# Substitutions in an antibody against a PRC-barrel protein

The target, a PRC-barrel domain-containing protein from Halobacteria: MATTITDDETGKPVVDSDGNQVGVVSSVEHGTAYIDPDPGITEKLMAKLGWGDSDEEDYPLQEARVQAVTDDEIRLRDL

The starting antibody Fv: VH: QVQLVQSGAEVKKPGSSVKVSCKASGGSSSDPFIHWVRQAPGQGLEWIGRINTVSGITNYNQKFKGRATITADKSTSTAYMELSSLRSEDTAVYYCARLVISGGEATYYWGQGTLVTVSS VL: QIQLTQSPSSLSASVGDRVTITCSASSSVVDVYWYQQKPGKAPKAWIYYSSKLQSGVPSRFSGSGSGTDYTLTISSLQPEDFATYYCQQSLETPLTFGGGTKVEIK

Structure prediction before any mutation:
Amino acid sequence: MATTITDDETGKPVVDSDGNQVGVVSSVEHGTAYIDPDPGITEKLMAKLGWGDSDEEDYPLQEARVQAVTDDEIRLRDL
Amino acid sequence: QVQLVQSGAEVKKPGSSVKVSCKASGGSSSDPFIHWVRQAPGQGLEWIGRINTVSGITNYNQKFKGRATITADKSTSTAYMELSSLRSEDTAVYYCARLVISGGEATYYWGQGTLVTVSS
Amino acid sequence: QIQLTQSPSSLSASVGDRVTITCSASSSVVDVYWYQQKPGKAPKAWIYYSSKLQSGVPSRFSGSGSGTDYTLTISSLQPEDFATYYCQQSLETPLTFGGGTKVEIK
């Protein structure tokens, strides 16, 4: 882990371990990034990320799922 | 097609300022950042800074903080880099660059470059 | 800030030679990008995430490494490969580049 989650993360792509974009950071609250899922994300991947609640517009990203926060993107662990 | 088109070459006197533009067009972009990088003649690449075009937040290489100002105009899809108090060592080609992630491929696209010459 | 040291700074090689360029970081990075630059042109994206070839990059190119040590290898050098190659880290600002490796024809 390179850096703490801050408001500077807003707009950053979130990519899976294969490099595919799963969403973008929509906001940061209390050090937690909230993610607006990519329209093309699969339901399988949504479920793996714990984003299965259909009532949400954006979803919190758990720190345990993060491999790295780089200046360019947030990279997820292989799950 | 992702394309970054920069403004034309400039000749400046020491002590003056230059403002280079970078218009992004074509394709969709998933990364909000526009980066500025320069390359002096016969030298390597040096990062100046970047702007998050979604939030407006900037980040600068400390070497240029106080002299470089990076801005963006969303309505024209154009970013700008202004460098003040120019010196002869600021003579370089100035590039803008943007990361695009598509199909699992992360690709930095670069503008064609803008030569800025600082001479008396 | 993270410094990247490329080695060698230049090399002369013949068509068909195997060429290896190294990029060493002053502290651990997640991965590096590699660029090819020809005179008078902007840098061109070549390798991303340390080892993945950009579309259109010939398979004679490969990248490897982790932590602080990264390499770009050309298995059989071709005339079009004579250029300057740069590595770059994007883990943290300021983003930094290696000093470049100029590959010249012998």

The site includes a helical pair, D7 and D8, the stretch from T10 to Q21, and a loop running from T70 to E73, flanked by strands that carry A68 and R75. Much of it is acidic, notably D7, D8, D18, D71, D72 and E73, while K12 and R75 supply positive charge.

Antibody residues carry H: for the heavy chain or L: for the light chain and are numbered sequentially along each. Target residues have no prefix. Every structure and verdict here comes from computed predictions, not from measurement. Each mutant is built on the running best and compared with it, beginning with the starting design.

1. H:V54N + H:I57K is computed to be unfavorable. In the starting design, H:V54 grazes T10 and G11, and H:I57 rests against D7 and D8. A lysine might seem a natural partner for two aspartates, but the mutant has no reliable modelled placement, so contacts cannot say which substitution is responsible.

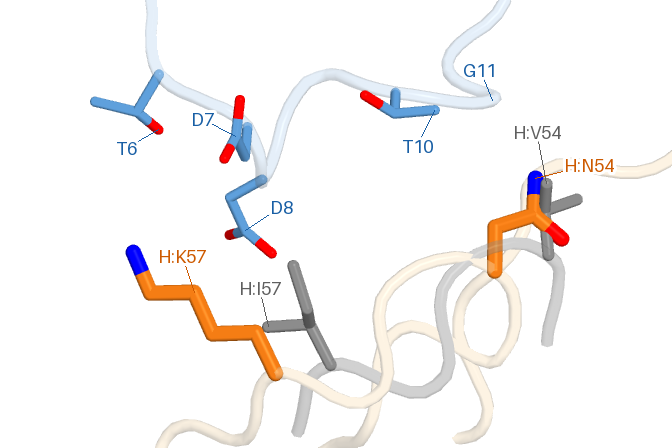
H:I57K and H:V54N near D7, D8, T10 and G11, with old side chains in gray, new ones in orange and target residues in blue. The close-ups each come from a single predicted structure, whose polar contacts are dashed; the text follows the consensus of the predictions, so the two can differ.

2. H:I57N + H:I101V is predicted to be damaging. Both isoleucines provide packing, H:I57 against D7 and D8, and H:I101 against the nonpolar P13 and V15. Making one polar and shortening the other could loosen that fit, although the new pose is too uncertain to show it.

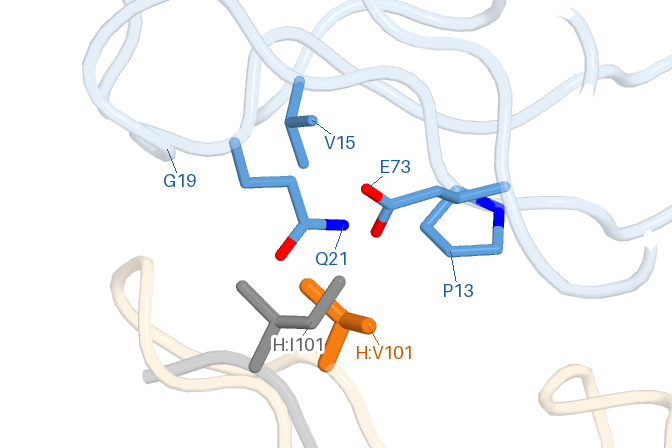
H:I101V with P13, V15 and nearby target residues.

3. The single substitution L:D31P is computed to be unfavorable. The aspartate, in CDR-L1, forms a salt bridge with R75. Proline has no charge to offer and also constrains the backbone. Either could matter, and no dependable complex emerges to separate them.

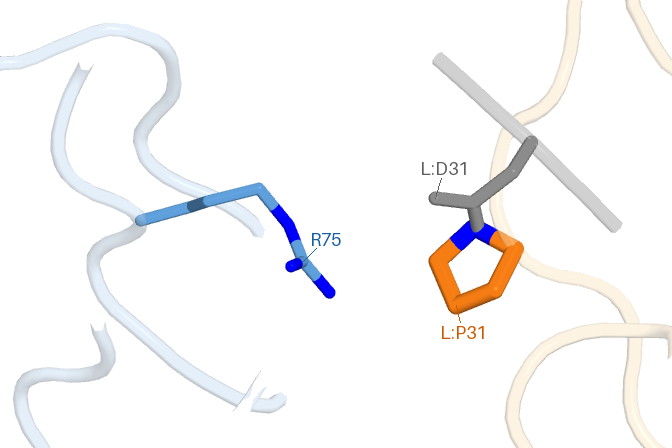
L:D31P beside the target's R75.

4. For H:I101V + H:T107S, the prediction is unfavorable. H:T107 has no consistent contact with the target, whereas H:I101 lies against P13 and V15. Suspicion falls on the shorter valine, shared with mutant 2, but it has a companion both times and neither mutant can be placed with confidence.

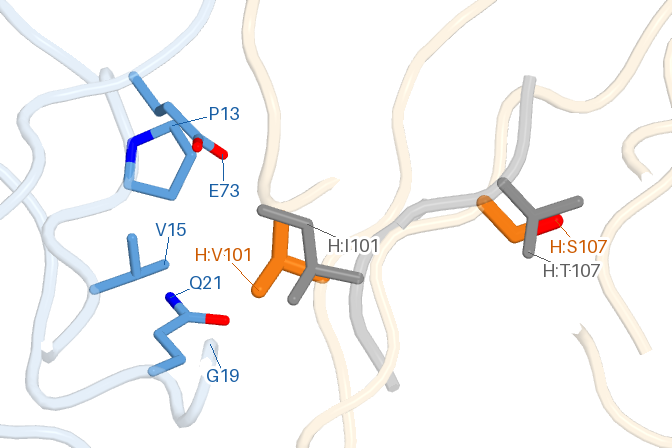
H:I101V and H:T107S, shown with P13, V15, G19, Q21 and E73.

5. H:F33E is predicted to be damaging. The phenylalanine, in CDR-H1, sits against K12 and D72. Glutamate could in principle pair with the lysine, but it also brings negative charge to an acidic loop. Repulsion is a reasonable inference, though there is no trustworthy pose to confirm it.

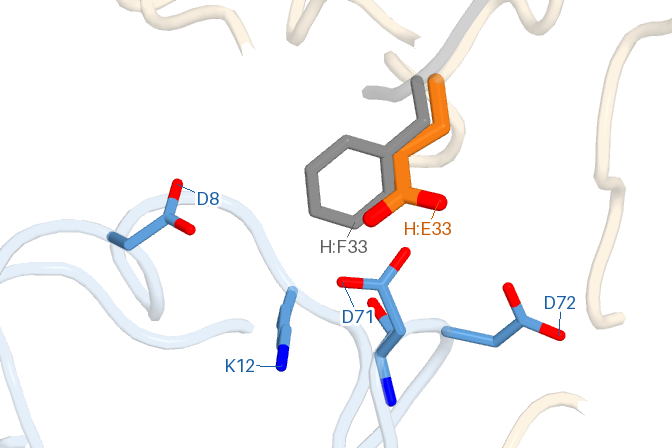
H:F33E laid onto the earlier design's pose, among D8, K12, D71 and D72.

6. H:F33R + H:I57N is predicted to be tolerated, ranking about level with the start. The arginine keeps contact with D72, forms a salt bridge with D71 and hydrogen-bonds to the backbone of both. However, neither it nor H:P32 now packs against K12, and H:N57 retains only D8. Gains and losses may cancel, and the start remains the running best.

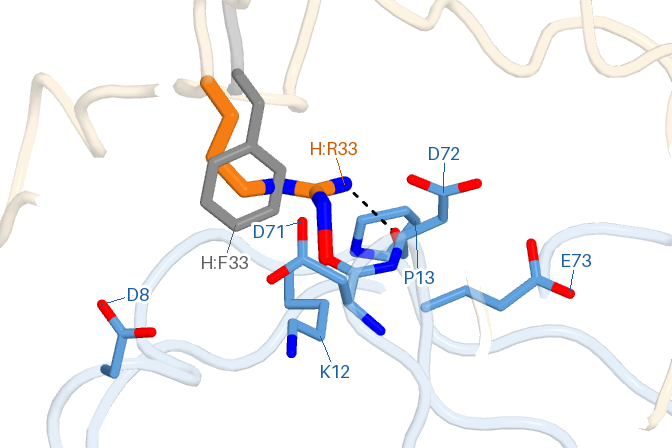
H:F33R with target residues including K12, D71 and D72.

7. H:F33I + H:S55T is computed to be favorable and becomes the running best. H:I33 keeps the K12 contact but gives up D72, while H:T55 reaches T10, where serine had no steady partner. The added packing may outweigh two apparent costs: L:S90 loses its hydrogen bond to D72, and H:R50 comes close to the like-charged K12. Neither substitution can be credited alone.

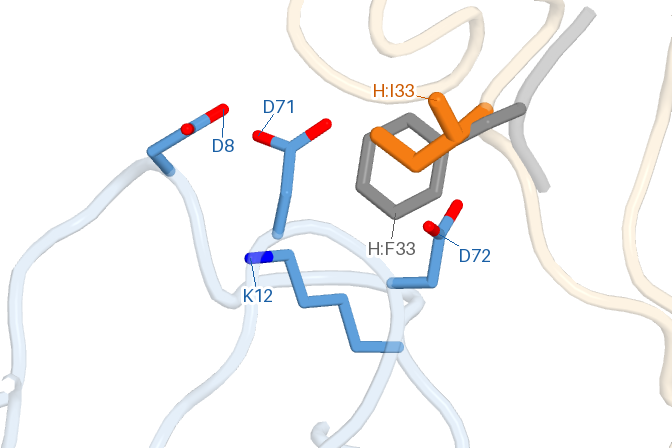
H:F33I among D8, K12, D71 and D72.

8. H:I57L + L:Y33M is predicted to be damaging. In the running best, H:I57 leans on D8, and L:Y33 only brushes E73 and R75. Leucine branches differently from isoleucine, and methionine lacks the tyrosine's ring and hydroxyl. Shape may matter at either site, but the mutant's placement is unresolved.

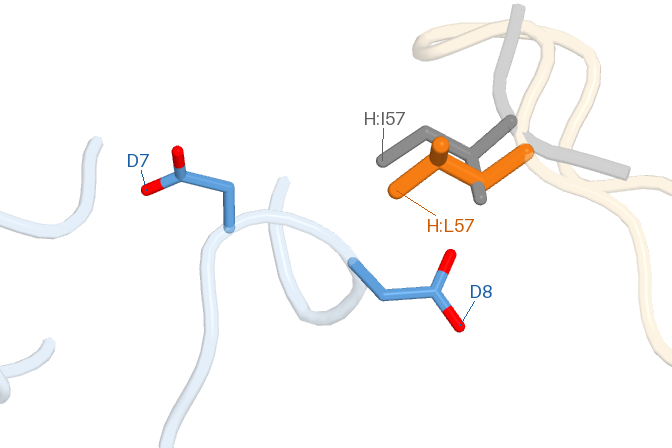
H:I57L next to D7 and D8.

9. The computed outcome for H:H35N is unfavorable. Histidine hydrogen-bonds to D72, while the shorter asparagine makes only glancing contact with D71. H:I57 regains D7 and L:S90 recovers its bond to D72, yet these evidently do not compensate. The histidine's reach toward the acidic loop appears valuable.

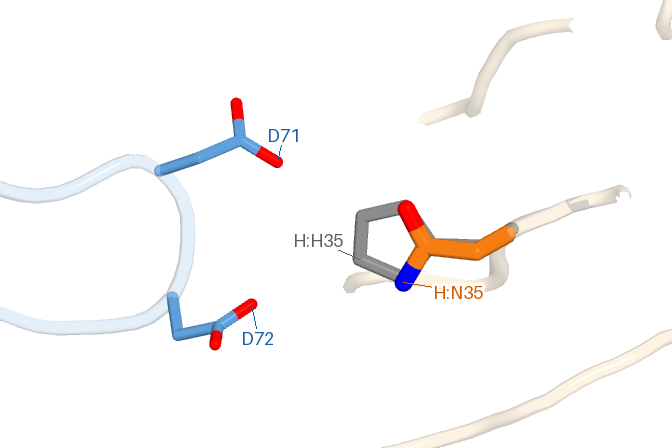
H:H35N beside D71 and D72.

10. L:Y33D is predicted to be severely damaging. The tyrosine's light contact with E73 and R75 hardly explains so large a drop, and the mutant yields no reliable pose. A carboxylate near E73 may be repelled, or the ring may support the surrounding antibody loops, which would also fit mutant 8.

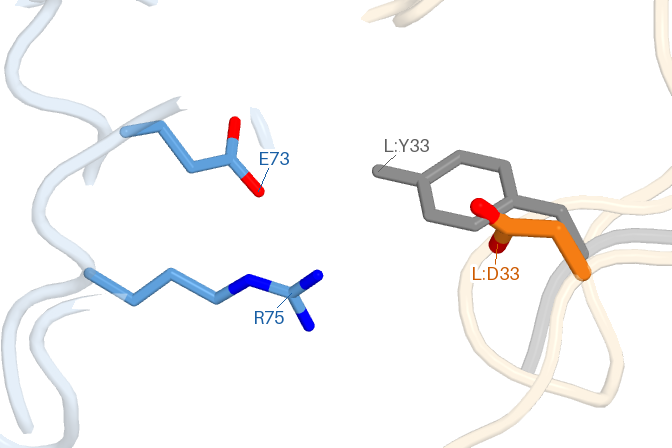
L:Y33D laid onto the earlier design's pose, with E73 and R75.

11. H:S30H + L:Y33D is computed to be strongly unfavorable. H:S30 only skims G11, as L:Y33 does E73 and R75, and the new contacts cannot be assigned. Since L:Y33D causes a large drop by itself, this says little about the histidine except that it offers no rescue.

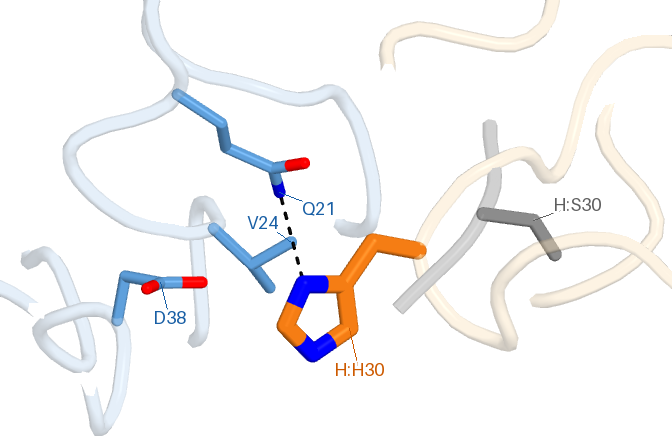
H:S30H with the target's Q21, V24 and D38.

12. L:K52F + L:S90Y is predicted to be roughly neutral. Phenylalanine gives up the lysine's hydrogen bond to the D18 backbone and scarcely meets that residue. Tyrosine trades the serine's backbone bond with D71 for packing against T70 and E73 and a hydrogen bond to E73. Packing of L:Y49 against R75 and L:L95 against D71 also goes. The exchange seems to balance, and neither substitution is kept.

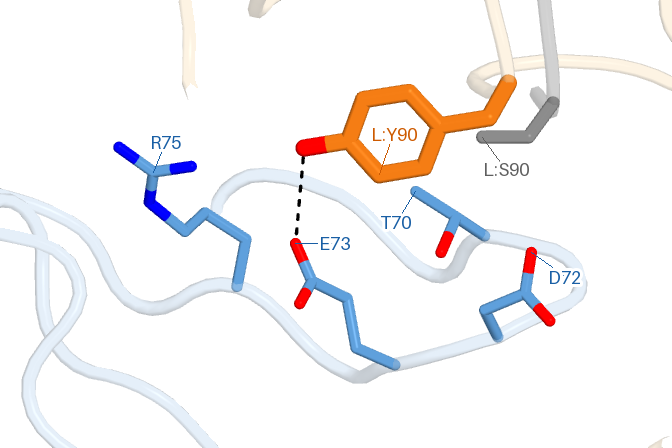
L:S90Y among T70, D72, E73 and R75.

13. H:I57N + H:I101V, now on top of H:F33I + H:S55T, is computed to be strongly unfavorable. The isoleucines being replaced contact D8 and the P13 and V15 pair, respectively, and again no credible pose results. H:I57N is tolerated in mutant 6, which points toward the valine, although the arginine there could have masked a cost.

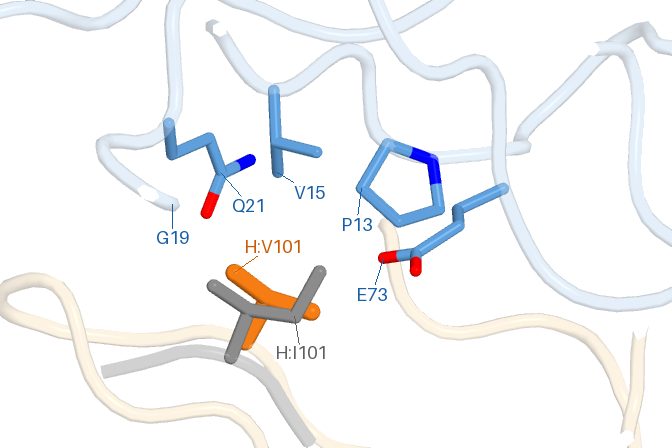
H:I101V near P13, V15, G19, Q21 and E73.

14. H:I33M is predicted to be advantageous and joins the running best. Methionine lies against K12 just as isoleucine does, but the close approach between H:R50 and K12 disappears. A flexible, unbranched side chain may let these positive charges settle farther apart. That mechanism is an inference, but the gain belongs to this one substitution.

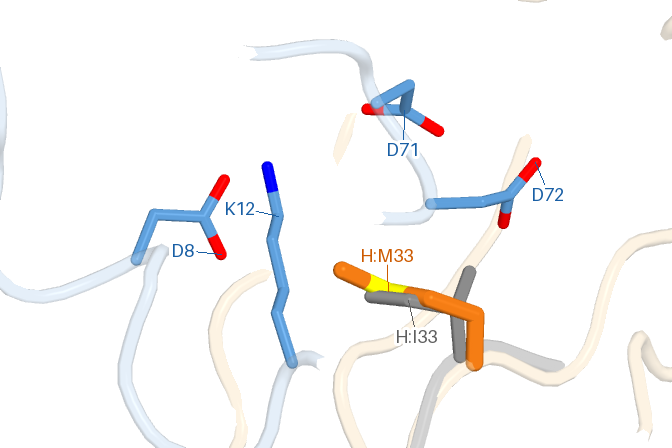
H:I33M with D8, K12, D71 and D72.

15. For H:R50H + L:Y49D, the predicted effect is severely damaging. H:R50 forms salt bridges with both D8 and D71. L:Y49 rests against G19, E73 and R75 and hydrogen-bonds to E73. A short, mostly neutral histidine is unlikely to span two aspartates, and the new aspartate would face a like charge in E73. Both are plausible costs, though the mutant has no dependable pose.

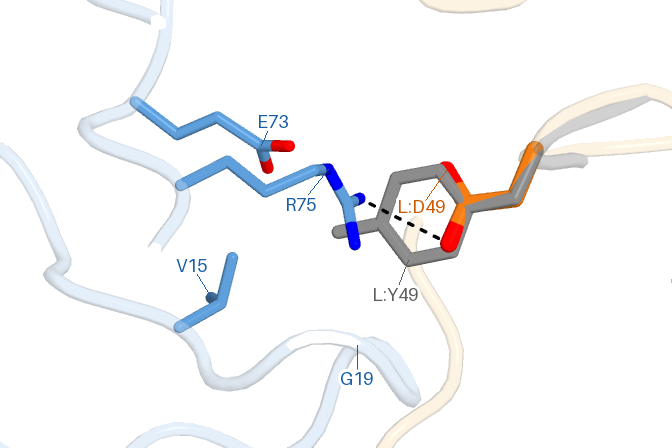
L:Y49D near V15, G19, E73 and R75.

16. H:V54D + H:Y108K is computed to be highly unfavorable. The valine only grazes T10 and G11, but the tyrosine both packs against D72 and hydrogen-bonds to it. Neither replacement holds a steady contact, and the pose shifts. H:R50 loses its salt bridge to D8, H:P32 leaves G11, and H:M33 leaves K12. New contacts from L:Y49 and L:K52 to D18, and from H:R50 to the D71 backbone, apparently fall well short of compensating.

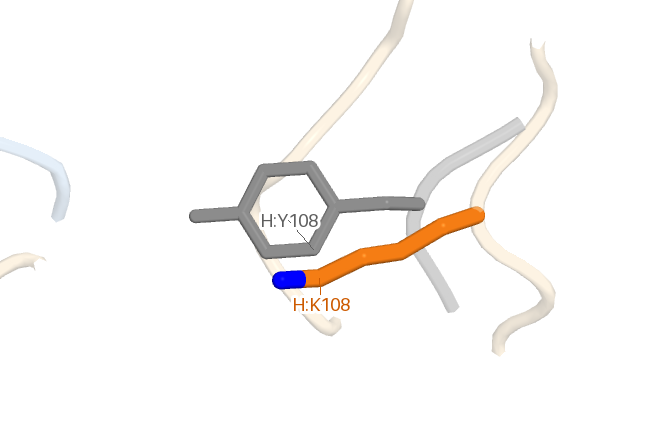
H:Y108K, with the old binder laid onto the new pose and no target residue close enough to draw.

17. H:D31S + L:K52R is predicted to be strongly advantageous and becomes the running best. H:D31 has no steady partner beforehand, whereas serine nestles against D72 and hydrogen-bonds to its side chain and backbone. A small, neutral donor plausibly suits this loop better than another acid. L:R52 keeps the lysine's bond to the D18 backbone, adds one to the S17 backbone and packs against D18. Elsewhere, H:M33 moves from K12 to D72, H:H35 adds packing against D72, and the H:G104 backbone bonds to N20, while L:Y49 loses G19. The two substitutions' shares cannot be separated.

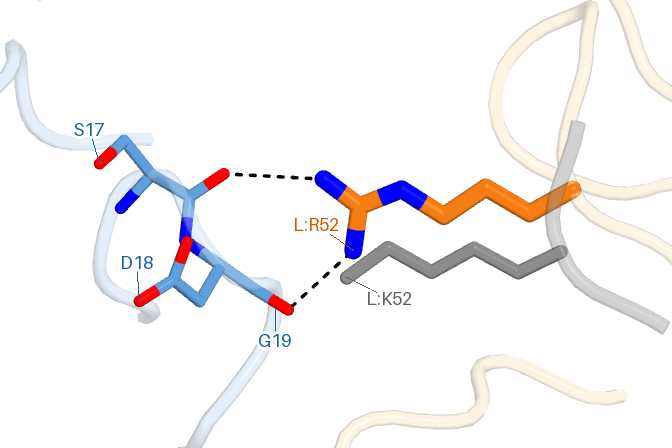
L:K52R alongside S17, D18 and G19.

18. H:P32S + H:N52Q is computed to be strongly unfavorable. Proline's packing against G11 and K12 vanishes with serine. Asparagine's hydrogen bonds to the D8 side chain and the D8 and T10 backbone give way to a glutamine that touches G11 and bonds to its backbone. H:S31 also loses its whole hold on D72, suggesting that the rigid proline may help position its neighbor.

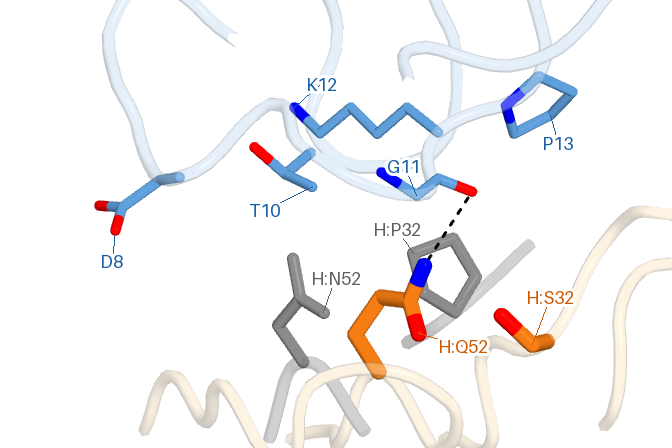
H:N52Q and H:P32S with D8, T10, G11, K12 and P13.

The overall best is mutant 17, which carries H:D31S + H:F33M + H:S55T + L:K52R. It is computed to be far more favorable than the start, with a confidently modelled interface.

Its sequence: VH: QVQLVQSGAEVKKPGSSVKVSCKASGGSSSSPMIHWVRQAPGQGLEWIGRINTVTGITNYNQKFKGRATITADKSTSTAYMELSSLRSEDTAVYYCARLVISGGEATYYWGQGTLVTVSS VL: QIQLTQSPSSLSASVGDRVTITCSASSSVVDVYWYQQKPGKAPKAWIYYSSRLQSGVPSRFSGSGSGTDYTLTISSLQPEDFATYYCQQSLETPLTFGGGTKVEIK

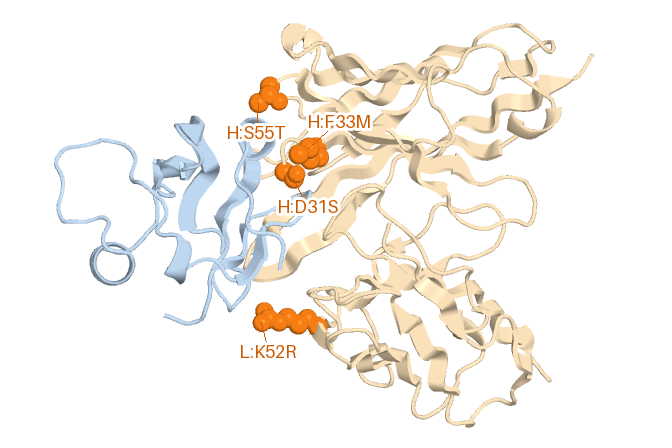
The final complex, with the target in pale blue, the binder in pale orange and side chains that differ from the start as orange spheres.

Against this target, the predictions favor surrounding D71 and D72 with hydrogen-bond donors and uncharged packing. H:S31, H:H35 and H:Y108 bond to D72, with H:M33 and H:L99 alongside. D71 meets the backbone of L:S90 and packs against L:T93 and L:L95, while the long, positive H:R50 links it to D8.

Around that center, the favored design places H:P32 against G11 and K12, a short amide at H:N52 by D8 and T10, and branched side chains at H:T55 and H:I57. H:I101 covers the nonpolar P13 and V15. The light chain offers tyrosines near E73 at L:Y33 and L:Y49, an acid for R75 at L:D31, and a donor to the S17 and D18 backbone at L:R52.

The predictions disfavor new acids near the acidic loop, most clearly H:F33E and L:Y33D, as well as shortening H:H35 or putting proline in place of L:D31. They also argue for keeping H:P32, H:R50, H:N52, H:I101, H:Y108 and L:Y49, although that evidence comes only from paired substitutions.